The target is a bacterial Nudix hydrolase domain-containing protein, and the binder was a 77-residue minibinder.

Target sequence: MPSNPELQSAAENVTIVDENNHVLGAVPRRQMREEKLCHRATYVFVFNSKGQLYVQERTLSKDIYPGYFEPVTGGVVAEGESYDVAAVRELAEELGIENTPLEPLFHFYFHNEDCKVWGRVYCCQYDGELTLQEEEVAGVILESPEEVLSNRFSRRYTPDSLIALERLMHFYAGN

Starting binder: GDEIVSASEALFLMFRLMMQMKNPEFKKRVMNEDDDDDDDDGGITTSEVRRLRAEGTEEAQEELMRKLRRRVRAALQ

Backbone model:
């Protein structure tokens, strides 16, 4: 049982990679954030049967993008953890979603002045109840992909998740 | 542009179709479906997705799904 999720999260070792997604090692999450090291993260688009995404609002205590919305569930890949294991773990931890097949789709690189990340994108469908991790998730709203894109100038969405969404749309459009 | 809107309008349907393709019997039916009849256009366009969704009839929905299945079949061959 975590006693202080921010302190426990900051001390956990996370996988660090180079610009080509080759593993370099692992460091505490706090060091990864302070030094803006390239890490791995998962990005799971969770749809209900009506085609709406579960869009979560990040708590104000998050170490990056506090209070922002994101149309994905996921997180940083831990030391010794595969992307697939991390994606399943994050769905269970943040939304209480278990036993739900994930469709792995593609990797992408995101960087800005605040972070560098090699992401892996997944989709799944889930229509059950959610159990929100109060320390991580302030709330959830339902938005179609079209609504997310229409609201991107009026609601603050994490920039990496918006890029992931735009690439997801092109992934299915007609490669 | 139109291609981005078209992609988002069909995104969930394509995801659902790809999940259905994991069923071997469903996949066999899709891969064996004849697409030579009245469908000469080589694929589905942004305008077609928008038109078929706006029409909203069962017939329009079936045409949309048939075109999406054709796209998946072509990509897997």
């Amino acid at each position: 049982m975590p006693s202080n999720p921010e302190l426990q999260s900051a001390a956990e070792n996370v996988t660090i990679v180079d610009e080509n997604n080759h593993v370099l090692g692992a460091v505490p999450r706090r060091q990864m954030r302070e030094e803006k090291l390239c890490h791995r993260a998962t990005y799971v688009f969770v749809f209900n049967s009506k085609g709406q995404l579960y869009v979560q609002e990040r708590t104000l205590s998050k170490d990056i993008y506090p209070g922002y919305f994101e149309p994905v569930t996921g997180g940083v890949v831990a030391e010794g953890e595969s992307y697939d294991v991390a994606a399943v773990r994050e769905l269970a931890e943040e939304l209480g979603i278990e036993n739900t097949p994930l469709e792995p789709l593609f990797h992408f690189y995101f960087h800005n002045e605040d972070c560098k990340v090699w992401g892996r994108v997944y989709c799944c469908q889930y229509d059950g109840e959610l159990t929100l991790q109060e320390e991580e998730v302030a709330g959830v709203i339902l938005e179609s992909p079209e609504e997310v894109l229409s609201n991107r100038f009026s609601r603050r969405y994490t920039p990496d998740s918006l890029i992931a969404l735009e690439r997801l749309m092109h992934f299915y459009a007609g490669n | 542009g139109d291609e981005i809107v078209s992609a988002s309008e069909a995104l969930f349907l394509m995801f659902r179709l790809m999940m259905q393709m994991k069923n071997p019997e469903f996949k066999k039916r899709v891969m064996n479906e004849d697409d030579d009849d009245d469908d000469d256009d080589g694929g589905i366009t942004t305008s077609e997705v928008r038109r078929l969704r706006a029409e909203g009839t069962e017939e329009a929905q079936e045409e949309l799904m048939r075109k999406l299945r054709r796209r998946v079949r072509a990509a897997l061959q």

The target's site spans strand residues around Phe47, Glu103 and Cys123 to Gln125, a helical patch at Pro145 and Glu146, and the C-terminal helix from Leu168 to Ala173. All structures and binding effects described here came from computation, not experiment. Each variant changed the binder and was compared with the reference, the best design up to that point. The first reference was the starting binder, which had no reliable modelled position on the target.

## Variant 1: S8M

S8M replaced a small polar residue in the binder's first helix with a long hydrophobic one. Ser8 had no assignable contacts. The change was predicted to be deleterious. The binder still could not be placed reliably, so no structural reason could be given.

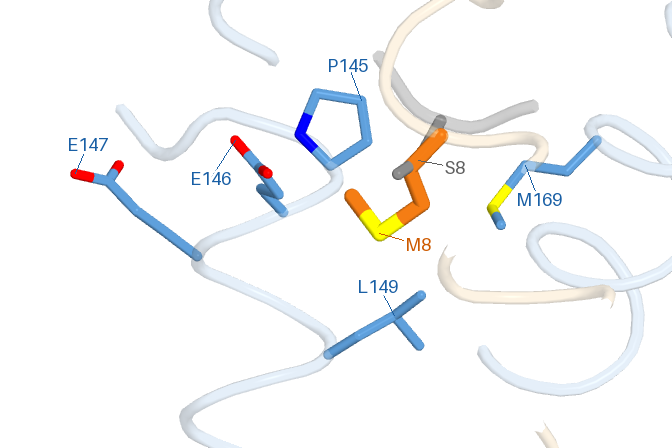
S8M near target Pro145, Glu146 and Met169, with the old side chain in gray, the new one in orange and target residues in blue. These views use one predicted model apiece and draw its polar contacts as dashes; the text follows the consensus of the predictions, so the two can differ.

## Variant 2: A7G/R16H

A7G/R16H altered the first helix at Ala7 and Arg16, neither of which had known partners. Predicted affinity decreased, and the binding mode remained uncertain. Glycine may have destabilized the helix, but its effect could not be separated from that of histidine.

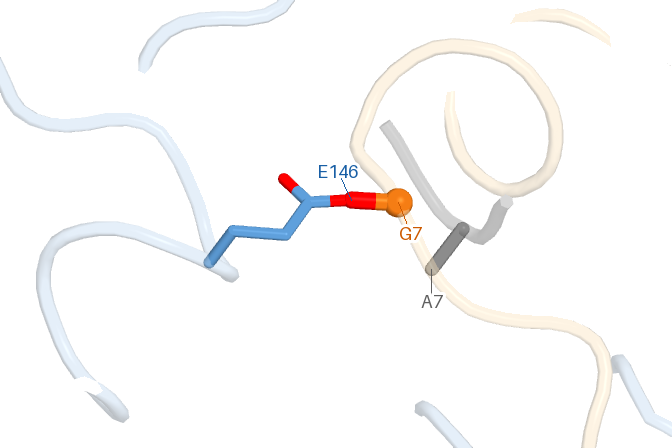
A7G beside target Glu146, with the old binder overlaid on the new pose.

## Variant 3: S6T

S6T added a methyl group to Ser6, a loop residue with no established contacts just before the first helix. This was predicted to be beneficial, and the variant became the reference. The binder now had a defined pose, with Thr6 grazing target Met169. So slight a contact hardly explains the gain; threonine may instead have steadied the start of the helix.

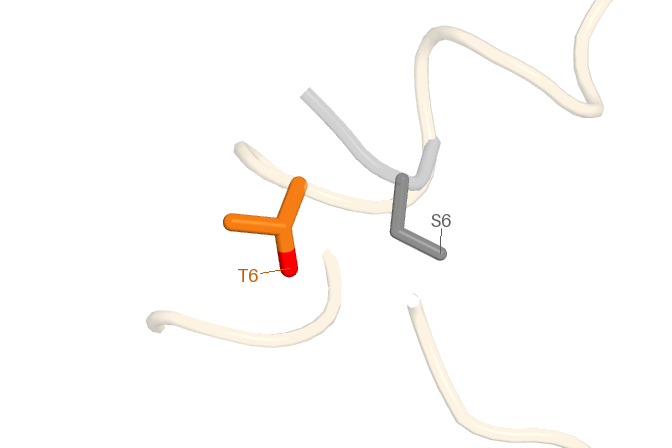
S6T, with the old binder overlaid on the new pose and no target residue near enough to draw.

## Variant 4: F15Y/K22R

F15Y/K22R made two conservative changes. Phe15, in the first helix, lay against target Phe47, Cys123, Cys124 and Tyr172, while loop residue Lys22 formed a salt bridge with target Glu103. Predicted affinity fell, and the pose became uncertain. A tyrosine hydroxyl may be awkward to bury in this largely nonpolar pocket, though arginine could also have been responsible.

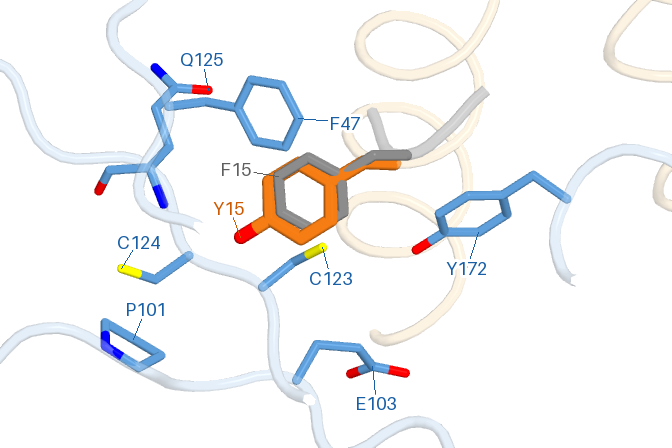
F15Y among target Phe47, Glu103, Cys123, Cys124 and Tyr172.

## Variant 5: T6V/F15V

T6V/F15V removed the hydroxyl of Thr6, at the edge of target Met169, and the ring of Phe15 from the pocket by target Phe47 and Tyr172. The pair was predicted to be strongly deleterious. No dependable pose remained. Valine probably left the pocket underfilled, although the lost threonine may have mattered too.

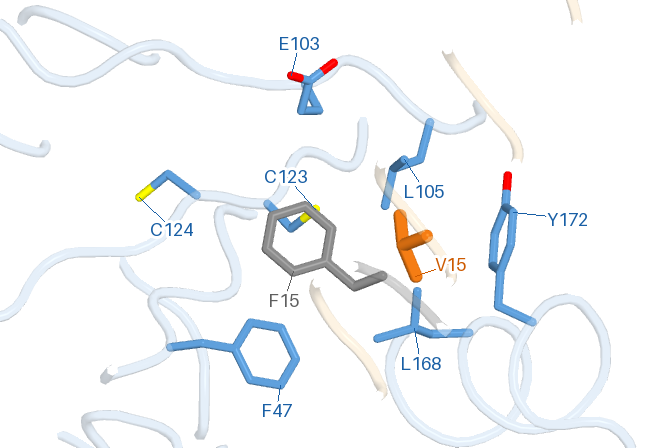
F15V with target Phe47, Cys123, Cys124, Leu168 and Tyr172.

## Variant 6: V5M/F12L

V5M/F12L changed Val5, a loop residue without a persistent contact, and Phe12, which rested on target Phe47, Ser49, Gly51 and Gln125 from the first helix. Predicted affinity decreased sharply, and the binder lost its defined position. Phe12 was the likelier cause, since leucine cannot cover a surface as a flat ring does.

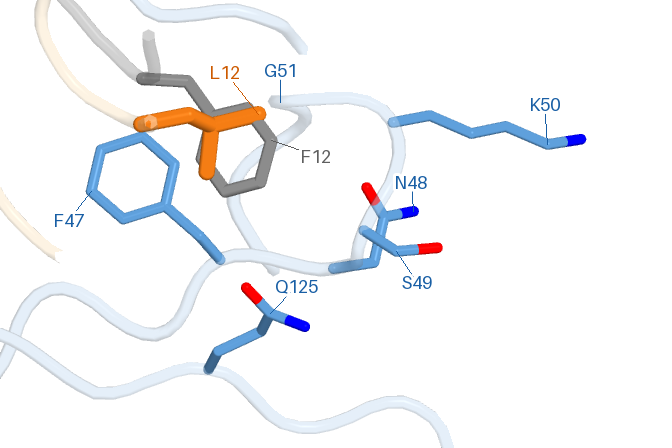
F12L beside target Phe47, Ser49, Gly51 and Gln125.

## Variant 7: I4A/M14Q

I4A/M14Q shortened loop residue Ile4, which touched target Met169 and His170, and put an amide in place of first-helix Met14, which leaned on target Tyr172. A large drop in predicted affinity followed, along with an unresolved pose. Both changes plausibly weakened hydrophobic contact with the target's C-terminal helix.

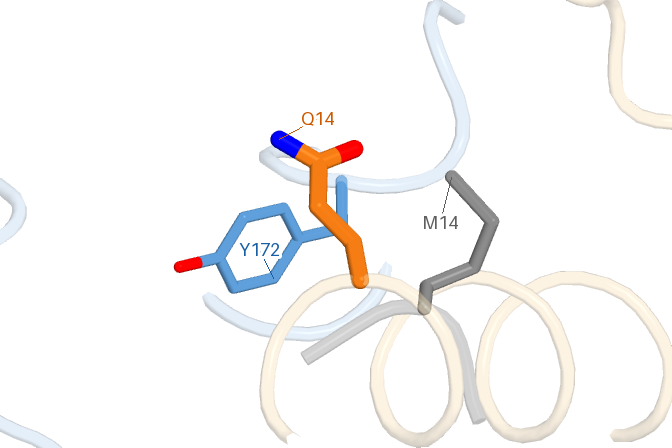
M14Q next to target Tyr172.

## Variant 8: V72L

V72L lengthened Val72, in the binder's fourth helix, which made no lasting contact with the target. It was predicted to be deleterious. The model no longer settled on a binding mode, an effect the contacts did not explain.

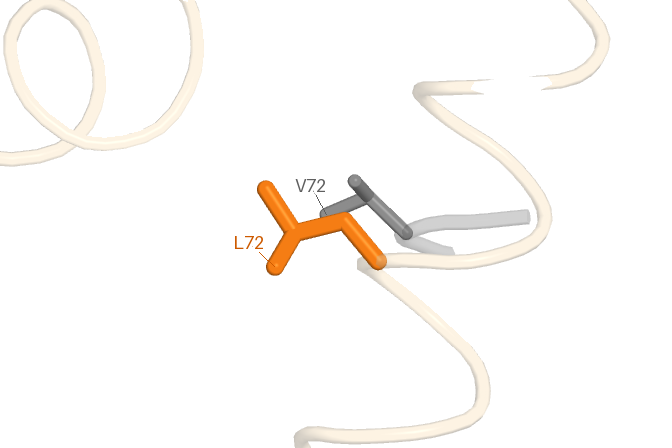
V72L, with no target residue within drawing distance.

## Variant 9: F12S

F12S took away the ring that covered target Phe47, Ser49, Gly51 and Gln125. On its own, this change was predicted to be strongly deleterious. No reliable pose survived, suggesting that Phe12 was an anchor that a small polar side chain could not replace.

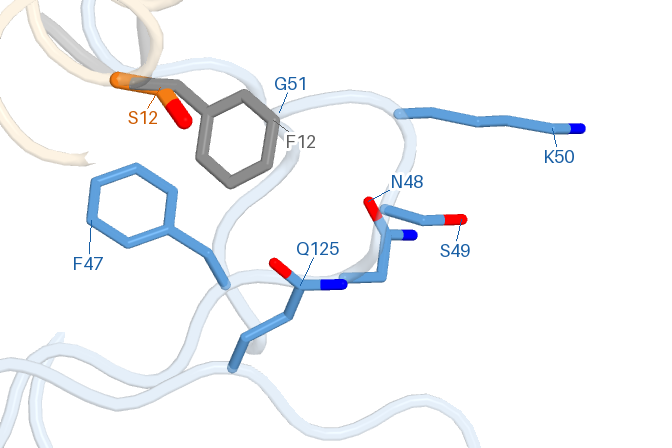
F12S near target Phe47, Ser49, Gly51 and Gln125, with the variant overlaid on the earlier design's pose.

## Variant 10: I4P/M14V

I4P/M14V replaced Ile4, against target Met169 and His170, and Met14, against target Tyr172. Predicted affinity decreased greatly, and the binder's placement became doubtful. Proline may have distorted the loop, or valine may have been too short to reach the tyrosine.

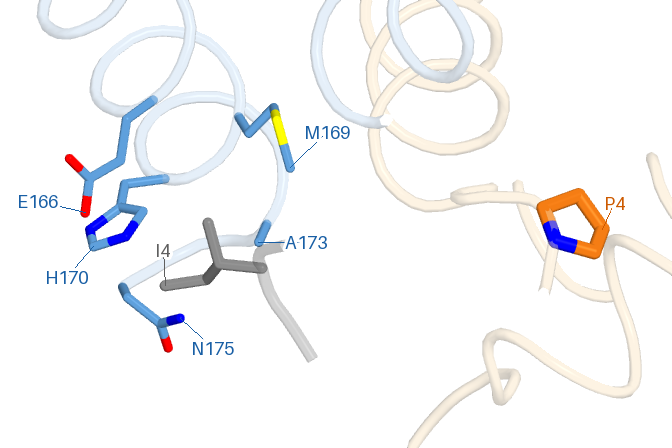
I4P near target Met169, His170 and Ala173, with the variant overlaid on the earlier design's pose.

## Variant 11: M14I

M14I kept a hydrophobic residue where Met14 met target Tyr172, but altered its shape. The loss in predicted affinity was large, and the pose was again undefined. Hydrophobicity alone thus seemed insufficient. As glutamine and valine had also appeared in poor variants, this position probably needed a side chain that was nonpolar, long and flexible at once.

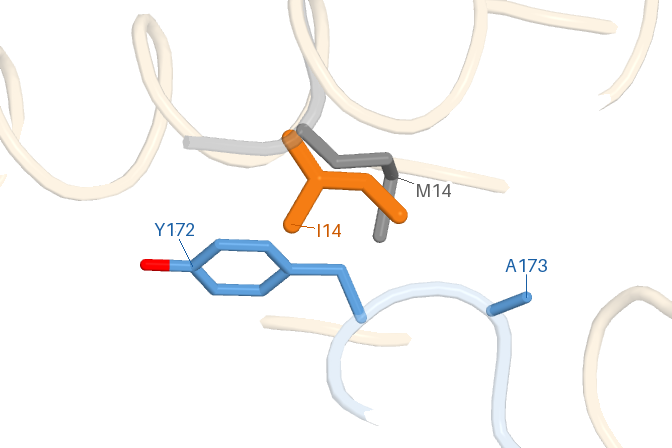
M14I beside target Tyr172 and Ala173.

## Variant 12: R16Q/D34F

R16Q/D34F removed two charges. Arg16, in the first helix, only brushed target Ser49 and Gln125, and loop residue Asp34 had no stable partner. The pair was predicted to be strongly beneficial and was carried forward in the new reference.

Gln16 formed a hydrogen bond with target Gln125, while Phe34 lightly touched target Gly174. The binder also shifted: its Ala7 met target Glu146, and its Ser8 hydrogen-bonded to that residue, with both backbones taking part. In exchange, binder Glu9, Leu11 and Phe15 lost contact with target Glu146, Pro145 and Tyr172, respectively. The new hydrogen bonds may have fixed the helix more precisely, but neither change was tested alone.

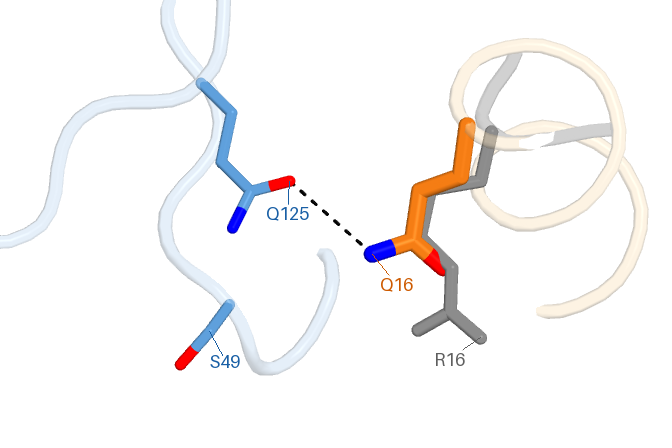
R16Q with target Ser49 and Gln125.

## Variant 13: F12I/M19N

F12I/M19N changed two first-helix residues: Phe12, still on its patch by target Phe47, and Met19, at the fringe of target Glu103. Predicted affinity decreased steeply.

Ile12 retained target Phe47, Gly51 and Gln125 but not Ser49, and Asn19 remained marginal to Glu103. Binder Ser8 lost its packing and a hydrogen bond with target Glu146, and binder Leu11 traded target Leu168 for Pro145. A smaller anchor may have loosened the helix's seating, with asparagine's share unknown.

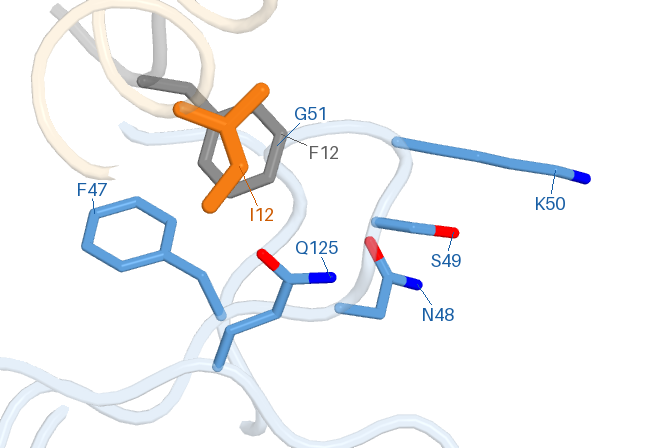
F12I among target Phe47, Ser49, Gly51 and Gln125.

## Variant 14: M18A/V72L

M18A/V72L trimmed first-helix Met18, which just reached target Tyr172, and enlarged Val72, which in this reference sat against target Met169 and Ala173. Predicted affinity increased, making this the new reference.

Leu72 added target Tyr172 to those contacts, and Ala18 skimmed target Glu103. Binder Leu11 regained target Pro145 but left Phe47; binder Phe15 regained target Tyr172, and binder Met31 left target Phe171. V72L alone had been predicted to be deleterious in variant 8, when position 72 lacked a steady contact. Leucine may have helped only once the fourth helix lay against the target, or once alanine made room near Tyr172; M18A could also have driven the gain.

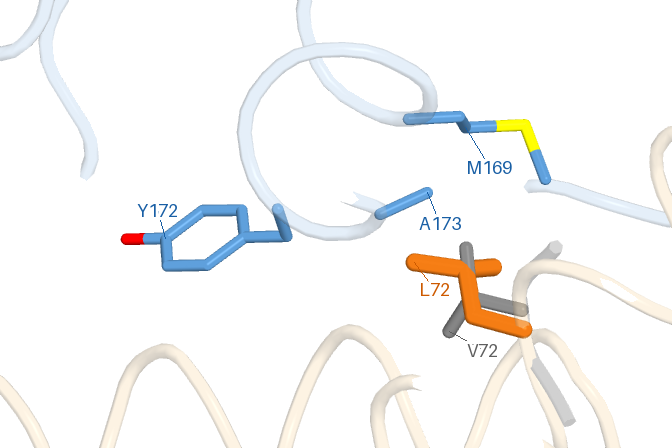
V72L against target Met169, Tyr172 and Ala173.

## Variant 15: F12I

F12I by itself replaced the ring lying across target Phe47, Ser49, Gly51 and Gln125. The change was predicted to be deleterious. Ile12 kept only Phe47 and Gly51. Binder Ala7, Ser8 and Phe15 came away from target Glu146, Pro145 and Phe47, respectively, although binder Phe34 settled onto target Gly174. Isoleucine apparently covered too little of the patch, consistent with the other replacements of Phe12.

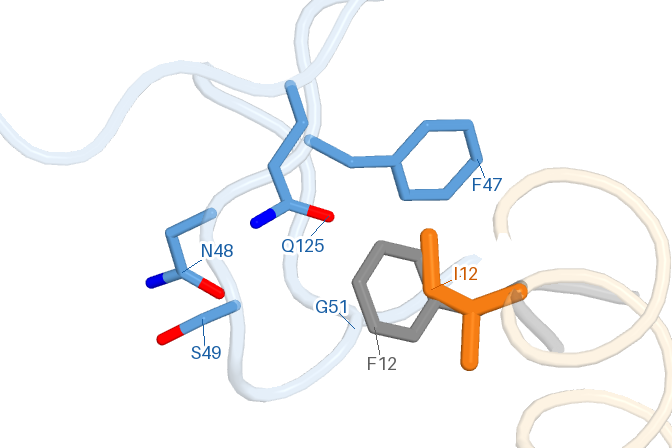
F12I beside target Phe47, Ser49, Gly51 and Gln125.

## What the target wants

The best design was variant 14, carrying S6T/R16Q/M18A/D34F/V72L. Its modelled interface was well defined, and its predicted affinity was far above that of the start.

Final binder: GDEIVTASEALFLMFQLAMQMKNPEFKKRVMNEFDDDDDDDGGITTSEVRRLRAEGTEEAQEELMRKLRRRLRAALQ

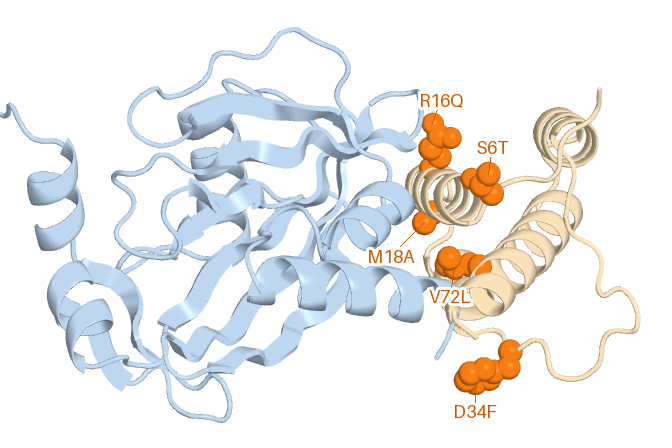
The final complex, with the target in pale blue, the binder in pale orange and side chains that differ from the start as orange spheres.

The predictions favored a hydrophobic face on the binder's first helix. Phe12 covered the target's Phe47 and Gly51 patch, Phe15 filled the pocket between target Phe47, Cys123 and Tyr172, and Met14 lay along Tyr172. Binder Leu11, never varied, spanned target Pro145 and the C-terminal helix. The binder's fourth helix added Leu72 and Leu76 around target Met169, with Arg69 and Arg73 hydrogen-bonding to the backbone of target Tyr172 and Ala173.

At the rim, the favored design used polar side chains with specific partners: binder Ser8 with target Glu146, Gln16 with target Gln125, and Lys27 with target Glu103. Threonine was preferred to serine at binder position 6.

The predictions argued most clearly against replacing the ring of Phe12 with a smaller side chain or putting a branched residue at position 14. Valine or tyrosine at position 15 also appeared unfavorable, though only in paired changes. Extra bulk at position 72 was favored only alongside M18A, in a pose where that position already met the target.